The site on this STAS domain-containing protein from Gammaproteobacteria poses a mixed chemical problem. Its helices display nonpolar isoleucine, leucine, alanine and aromatic side chains alongside polar glutamines and a threonine. A binder has to cover the nonpolar surface without depriving the polar groups of hydrogen-bond partners.

Target sequence: MSEDSSNVVVLGAQVDISMAGMLYQQLSSALDADGTAILDGTDTERVDTAGVQLLLAFRRQAEMQGRDWEWRNRPQCLAEAESLLGTETA

Starting nanobody: EVQLVESGGGLVQAGGSLRLSCAASGFTGDILIMTWYRQAPGKEREWVAAILDSGQAGYADSVKGRFTISRDNSKNTVYLQMNSLKPEDTAVYYCNVIAYDDRGRLAEYWGQGTQVTVSS

Folding the sequences together gives this model.
């Protein structure tokens, strides 16, 4: 990869069980790249249990691989979903 | 080796029922999500239903109220009960699993599909 600083994964309006496969593919691609991946939650309005679990799995995998990543506009609905489910912060 | 094997497809008249099964074997880590997709000739693959390890399920609007997804953890098998079938449900149905591998990484697995044909 010649340029990883432009590697932005834009989350859609719904990060839920119906989007899990597509999100998995986007996140997997970001983890295969060098450099910092950016998760952009600007438009995200809803995150369900599947979304929370998938984002947590992504974070854990990035940390295991020593890959840098960061949120751009972390969605408030994610924080609400995490609180309701009692999960770790993604 | 991880394998997903779909079964239960076939030919049925409109209004009828079928039960699809997807038997999962060889998984070393926890299964996060089990999903059914379908693809009719000339159309893009369509998400149908999915179920979490907790038993929480979701459905596409086009099948809500007619299809039920369930899982039997003792058999590592997911089922799709399809009632009130319509010709529009004709498709190859694919089982999909997102699971942790033995290194704790997420991986995605696909079955080969089973044909469902609903005649009018």

Every structure and effect here is a computed prediction, with no experiment to confirm it. Residues are numbered sequentially along each chain, not by an antibody scheme. All substitutions are in the binder and are made on the working design, the best so far.

## Trial 1

Leucine 32 to tyrosine, leucine 52 to tyrosine, isoleucine 98 to leucine and leucine 106 to phenylalanine alter all three CDR loops. On the target, these positions respectively touch Gln53; Ile17, Thr49 and Ala50; Ala20 and Tyr24; and Tyr24, Ala57 and Gln61.

The predicted effect is strongly negative, and no reliable pose emerges. Three new rings may overcrowd the interface, though none can be singled out.

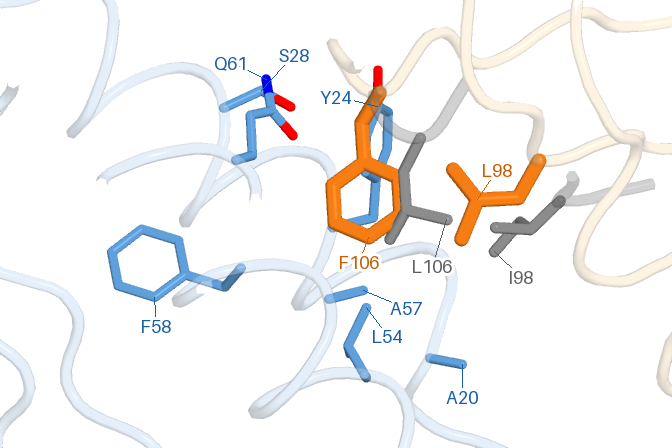
Leucine 106 to phenylalanine and isoleucine 98 to leucine near target Tyr24 and Ala57, with old side chains gray, new ones orange and target residues blue. Each close-up shows one of several predicted models, with close polar atoms joined by dashes; the text goes by what most predictions agree on, which may be fewer bonds.

## Trial 2

The substitutions are isoleucine 33 to tryptophan, alanine 50 to valine, isoleucine 98 to tyrosine and arginine 105 to serine. Binder Ile33 grazes target Ile17, Ala20 and Ala50. The other three pack against target Ile17, the Ala20 and Tyr24 pair, and Gln61, respectively.

The variant ranks far lower and cannot be placed with confidence. Added bulk around target Ile17 and Ala20 is one possible cause.

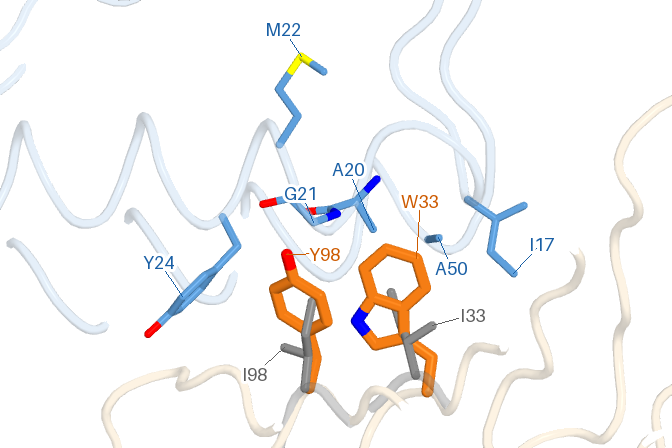
Isoleucine 98 to tyrosine and isoleucine 33 to tryptophan, overlaid on the earlier pose near target Ile17, Ala20 and Tyr24.

## Trial 3

This trial combines leucine 52 to tyrosine, glycine 58 to leucine, tyrosine 100 to phenylalanine and alanine 107 to glycine. Binder Leu52 rests on target Ile17, Thr49 and Ala50. The others only brush the target: position 58 at Ile17, 100 at Gln53, Ala57 and Arg60, and 107 at Tyr24.

The set is computed to be very unfavorable, with an uncertain pose. Two enlarged CDR2 side chains may compete for room beside target Ile17.

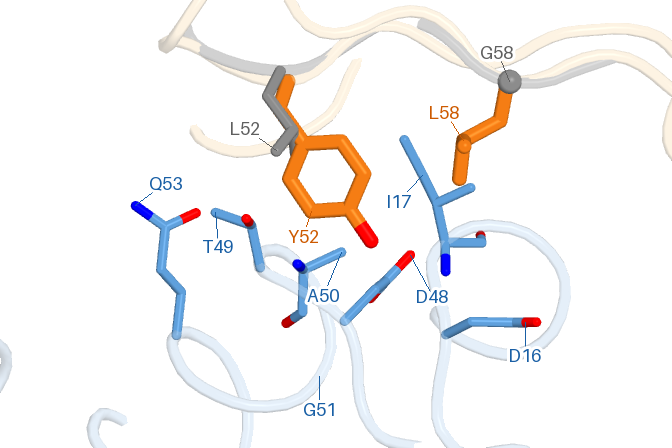
Leucine 52 to tyrosine and glycine 58 to leucine, overlaid on the earlier pose near target Ile17, Thr49 and Ala50.

## Trial 4

Leucine 32 to glycine removes a side chain lying against target Gln53. Glutamine 56 to aspartate and glycine 58 to valine change residues that skim target Ile17 and, for position 56, Thr49.

This design ranks much lower. Without a dependable pose, lost packing cannot be told apart from a disturbed CDR2.

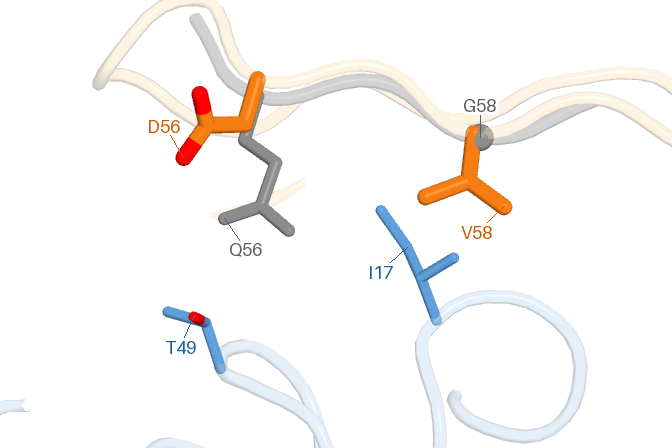
Glycine 58 to valine and glutamine 56 to aspartate, overlaid on the earlier pose near target Ile17 and Thr49.

## Trial 5

Leucine 32 to phenylalanine and glutamine 56 to arginine accompany arginine 105 to tyrosine and leucine 106 to asparagine. The first two positions meet target Gln53 and, lightly, Ile17 and Thr49. Both CDR3 residues contact target Gln61, and binder Leu106 also covers target Tyr24 and Ala57.

The predicted effect is sharply negative, leaving no credible pose. A polar amide may be a poor replacement for leucine on that nonpolar patch.

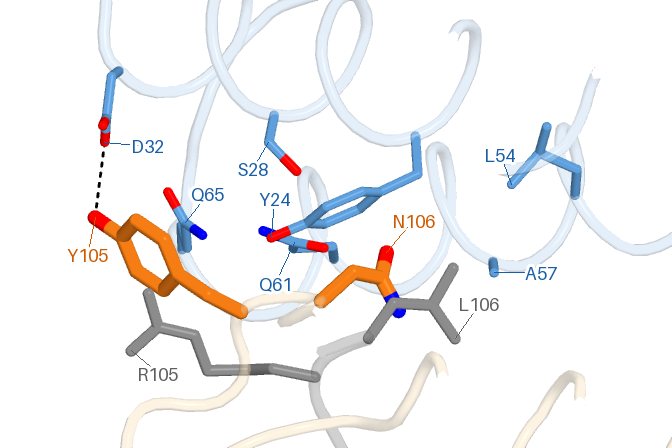
Leucine 106 to asparagine and arginine 105 to tyrosine near target Tyr24, Ala57 and Gln61.

## Trial 6

The changes are leucine 32 to tryptophan, tyrosine 100 to valine, arginine 105 to glutamate and glutamate 108 to asparagine. Positions 32 and 105 pack on target Gln53 and Gln61, while 100 grazes target Gln53, Ala57 and Arg60. Binder Glu108 lies against target Tyr24 and hydrogen-bonds to Gln25.

Together they are computed to be highly unfavorable. The pose is unresolved, so bulk, charge reversal and a shortened polar side chain all remain suspects.

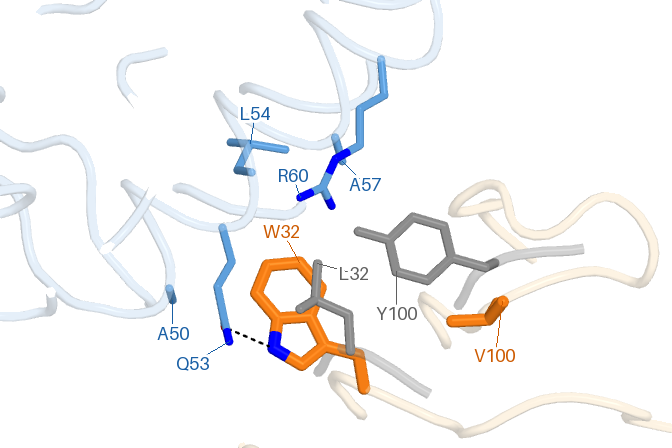
Leucine 32 to tryptophan and tyrosine 100 to valine near target Gln53, Ala57 and Arg60.

## Trial 7

Alanine 107 to valine enlarges a CDR3 residue that only just reaches target Tyr24.

The variant ranks higher and becomes the working design. The valine's own contact stays marginal, but binder Ser54 and Gln56 gain hydrogen bonds to target Gln53, and binder Leu32 shifts from target Gln53 to Ala57. The benefit therefore seems indirect, perhaps a small adjustment in how the nanobody sits.

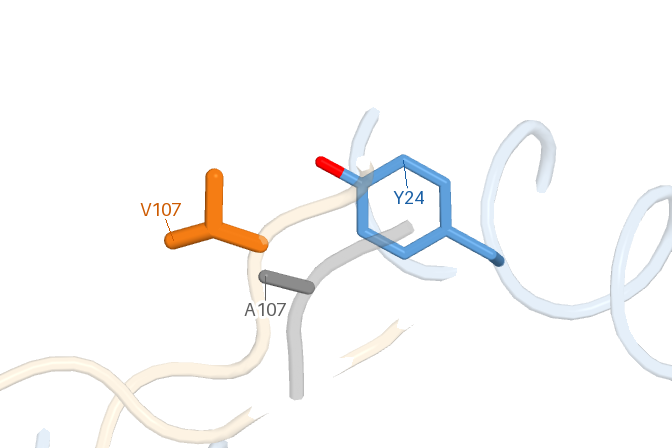
Alanine 107 to valine beside target Tyr24.

## Trial 8

Serine 54 to glycine removes a hydroxyl from a residue hydrogen-bonded to target Gln53. Glycine 58 to arginine, tyrosine 100 to arginine and arginine 103 to alanine replace faint contacts with target Ile17, Ala57 and Met64, respectively.

The result ranks far lower, with no trustworthy pose. Long, charged side chains may fit badly beside these nonpolar target residues.

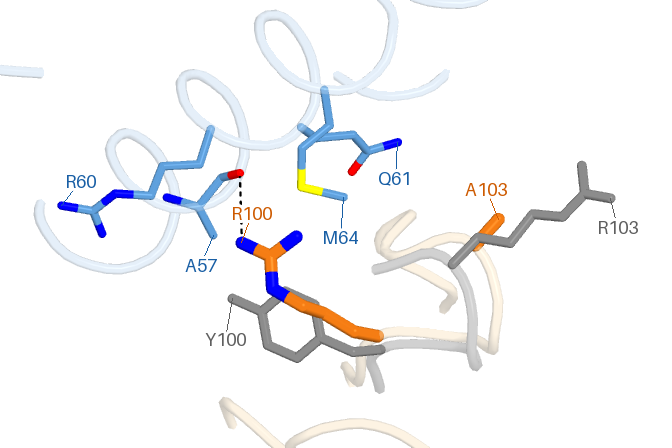
Tyrosine 100 to arginine and arginine 103 to alanine near target Ala57, Arg60 and Met64.

## Trial 9

Leucine 52 to aspartate, aspartate 53 to serine and serine 54 to valine rework CDR2. Binder Leu52 packs against target Ile17, Ala50 and Gln53. Binder Asp53 grazes that glutamine, and Ser54 hydrogen-bonds to it.

The predicted effect is about neutral, so the working design stands. Binder Ser53 takes over the bond to target Gln53, Asp52 packs only on target Ile17, and Val54 makes little contact. Binder Leu32 trades target Ala57 for Gln53 and Leu54, while binder Ile33 loses target Ile17 and Ala20. Gains and losses appear to cancel.

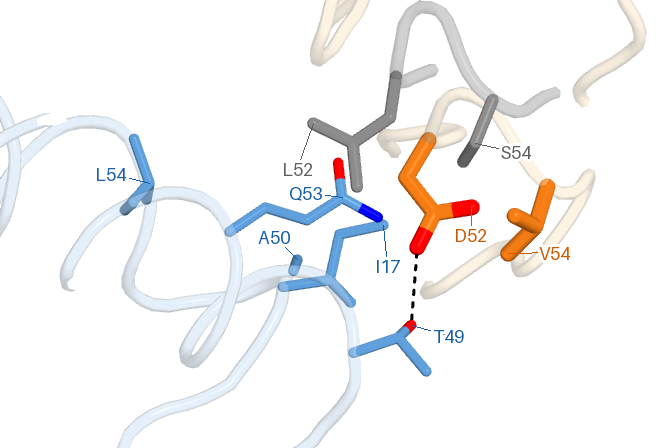
Leucine 52 to aspartate and serine 54 to valine near target Ile17, Thr49 and Gln53.

## Trial 10

Glutamine 56 to glycine deletes a side chain that hydrogen-bonds to target Thr49 and Gln53 and packs on Ala50.

The substitution is computed to be unfavorable. Glycine merely brushes target Ile17, and in this version of CDR2 nothing seems to replace the lost bonds.

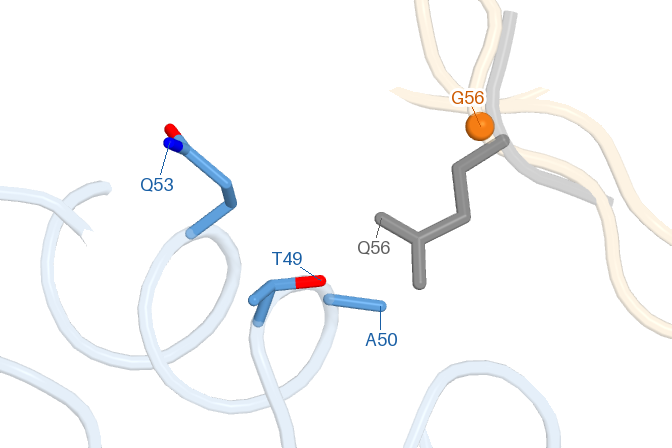
Glutamine 56 to glycine near target Thr49, Ala50 and Gln53.

## Trial 11

Serine 54 to lysine joins arginine 103 to valine, glycine 104 to isoleucine and glutamate 108 to asparagine. Binder Ser54 bonds to target Gln53, and positions 103 and 104 skim target Met64. Binder Glu108 packs on target Tyr24 and hydrogen-bonds to it and to Gln25.

The variant ranks lower. The lysine finds no stable partner, the valine and isoleucine remain peripheral, and the asparagine keeps only its packing on target Tyr24. Packing also shifts around CDR1, but the missing hydrogen bonds are a likely cost.

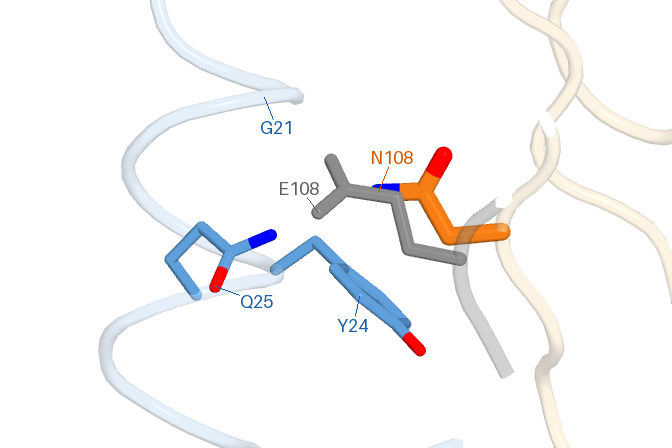
Glutamate 108 to asparagine near target Gly21, Tyr24 and Gln25.

## Trial 12

Leucine 52 to aspartate, aspartate 53 to serine and serine 54 to valine now come with valine 107 to alanine. The old CDR2 residues all contact target Gln53, with binder Leu52 also covering target Ile17 and Ala50. Binder Val107 grazes target Tyr24.

The predicted effect is positive, and all four are carried forward. Binder Asp52 hydrogen-bonds to target Thr49 and the backbone of target Ala50, plausibly offsetting the cost of placing a carboxylate at the interface. Binder Ser53 bonds to target Gln53, Val54 packs on target Thr49, and Gln56 gains a bond to target Asp48, although some packing on target Ile17 and Ala57 is lost. Only position 107 differs from trial 9, so the value of this CDR2 apparently depends on a residue in another loop.

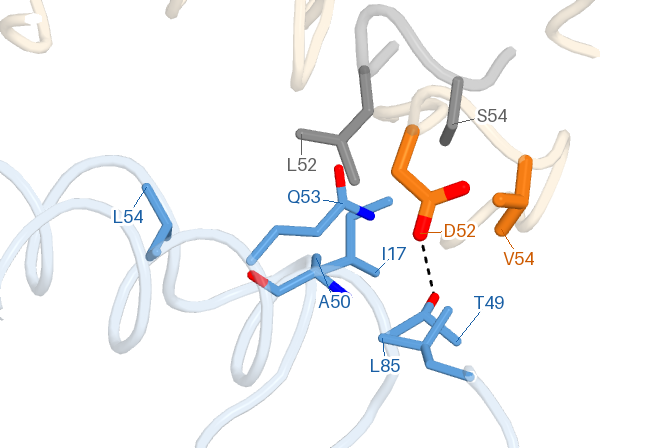
Leucine 52 to aspartate and serine 54 to valine near target Thr49, Ala50, Gln53 and Leu85.

## Trial 13

The substitutions are isoleucine 33 to lysine, isoleucine 51 to methionine, aspartate 52 to threonine and arginine 105 to leucine. Binder Ile33 packs on target Ala20 and Leu54, and Arg105 on target Gln61. Positions 51 and 52 touch target Ile17, the former faintly, and the aspartate bonds to target Thr49 and Ala50.

The combination is computed to be strongly unfavorable and yields no convincing pose. Burying lysine and removing the carboxylate are both plausible penalties.

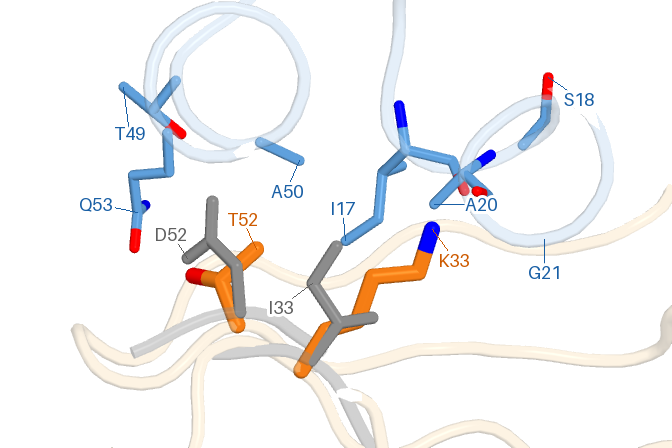
Isoleucine 33 to lysine and aspartate 52 to threonine, overlaid on the earlier pose near target Ala20, Thr49 and Ala50.

## Trial 14

Glutamine 56 to glycine is combined with alanine 57 to threonine and tyrosine 100 to threonine. Binder Gln56 hydrogen-bonds to target Asp48 and Thr49, position 57 has no steady contact, and Tyr100 packs on target Ala57.

This variant ranks higher and becomes the working design. All three new residues touch the target only lightly. However, binder Ile33 regains target Ile17 as Asp52 leaves it, and binder Leu106 reaches target Phe58. Trimming the edges may let these nonpolar residues seat better. Unlike in trial 10, binder Asp52 is present to partner target Thr49, which may make the glutamine dispensable.

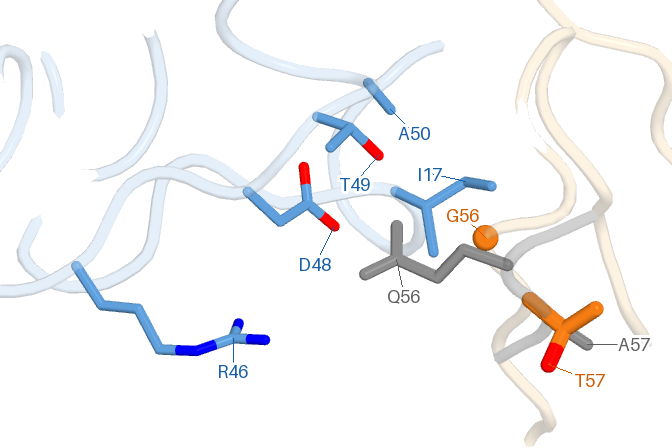
Glutamine 56 to glycine and alanine 57 to threonine near target Ile17, Asp48 and Thr49.

## Trial 15

Alanine 50 to valine and isoleucine 51 to histidine change residues that meet target Ile17, closely and faintly respectively. Threonine 100 to serine and alanine 107 to methionine alter light contacts with target Ala57 and Tyr24.

The predicted effect is large and negative, with no reliable pose. As in trial 2, valine at position 50 may crowd target Ile17, but neither trial isolates it.

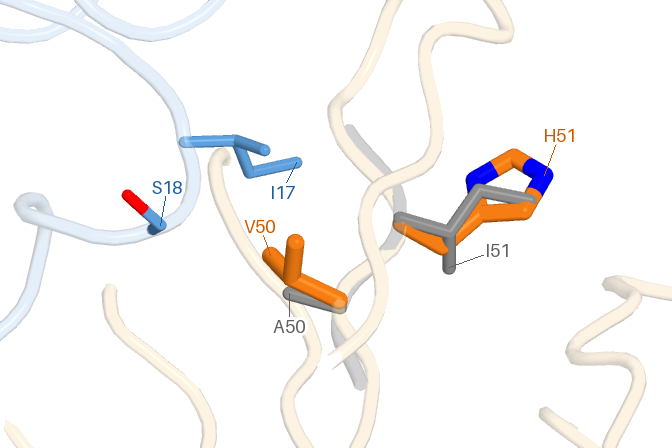
Alanine 50 to valine and isoleucine 51 to histidine, overlaid on the earlier pose near target Ile17 and Ser18.

## Trial 16

Alanine 107 to tryptophan places a large ring at a position that skims target Tyr24.

The ranking is essentially unchanged, and alanine stays. Tryptophan makes the same slight contact, while binder Leu106 loses target Phe58. The side chain probably points mostly away from the target.

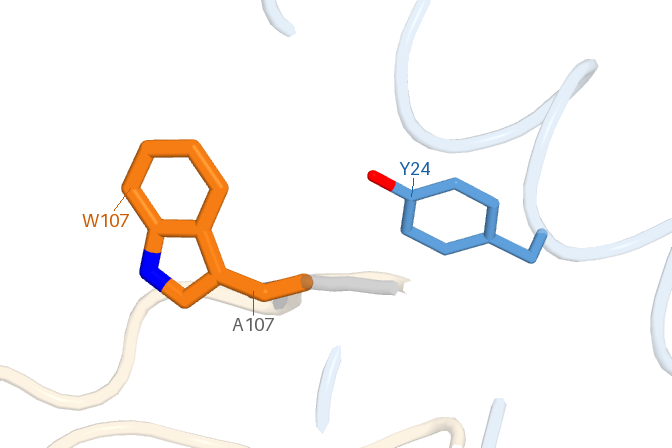
Alanine 107 to tryptophan beside target Tyr24.

## Trial 17

Isoleucine 33 to phenylalanine changes a CDR1 residue nestled among target Ile17, Ala20, Ala50 and Leu54.

This single substitution is computed to be very unfavorable. The ring keeps the other contacts but loses target Ile17. Binder Asp52, Val54 and Leu106 also lose their packing on target Ala50, Thr49 and Phe58, respectively. A rigid ring seems to fit this hollow poorly, nudging the neighboring loops away.

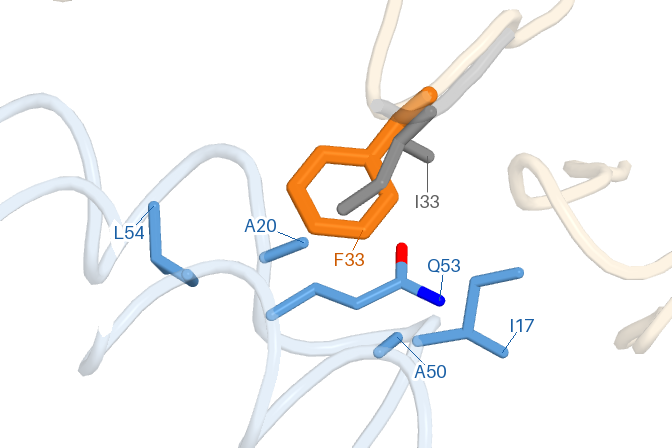
Isoleucine 33 to phenylalanine among target Ile17, Ala20, Ala50 and Leu54.

## What the target wants

The best design comes from trial 14. It ranks far higher than the start and has a confidently predicted interface. It retains Asp52, Ser53, Val54, Gly56, Thr57 and Thr100.

Final nanobody: EVQLVESGGGLVQAGGSLRLSCAASGFTGDILIMTWYRQAPGKEREWVAAIDSVGGTGYADSVKGRFTISRDNSKNTVYLQMNSLKPEDTAVYYCNVIATDDRGRLAEYWGQGTQVTVSS

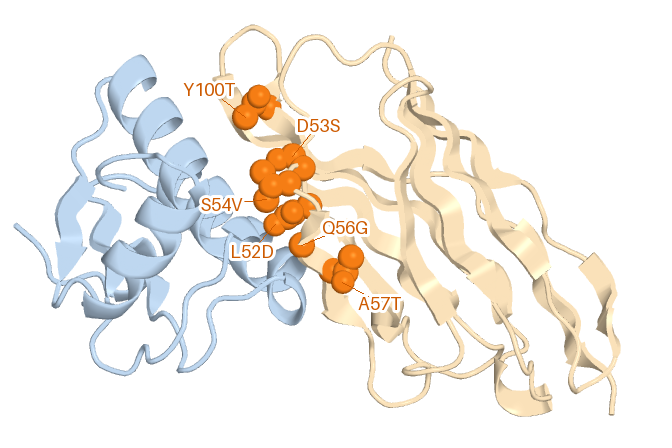
The final complex, with the target pale blue, the binder pale orange and side chains that differ from the start as orange spheres.

The predictions favor an aliphatic center. Binder Ile33 fits among target Ile17, Ala20, Ala50 and Leu54, while binder Trp47 and Ala50 cover target Ile17. Binder Ile98 and Leu106 pack on target Tyr24, with the leucine extending to target Ala57 and Phe58.

Around that center they favor well-placed polar groups. Binder Asp52 bonds to target Thr49, Gln53 and the Ala50 backbone, and Ser53 to target Gln53, while the neighboring Val54 adds nonpolar contact with target Thr49 and Leu85. Binder Glu108 bonds to target Tyr24 and Gln25. Target Gln61 is met by binder Arg105 and the Leu106 backbone. With this CDR2, small residues suit binder positions 56, 57 and 100, at least as a set.

The clearest thing to avoid is phenylalanine at binder position 33. Grouped substitutions also caution against bulk or charge in the nonpolar center, and against removing hydrogen bonds without another partner in place. Peripheral positions such as 56 and 107 have context-dependent predicted effects and are best judged together with the surrounding loops.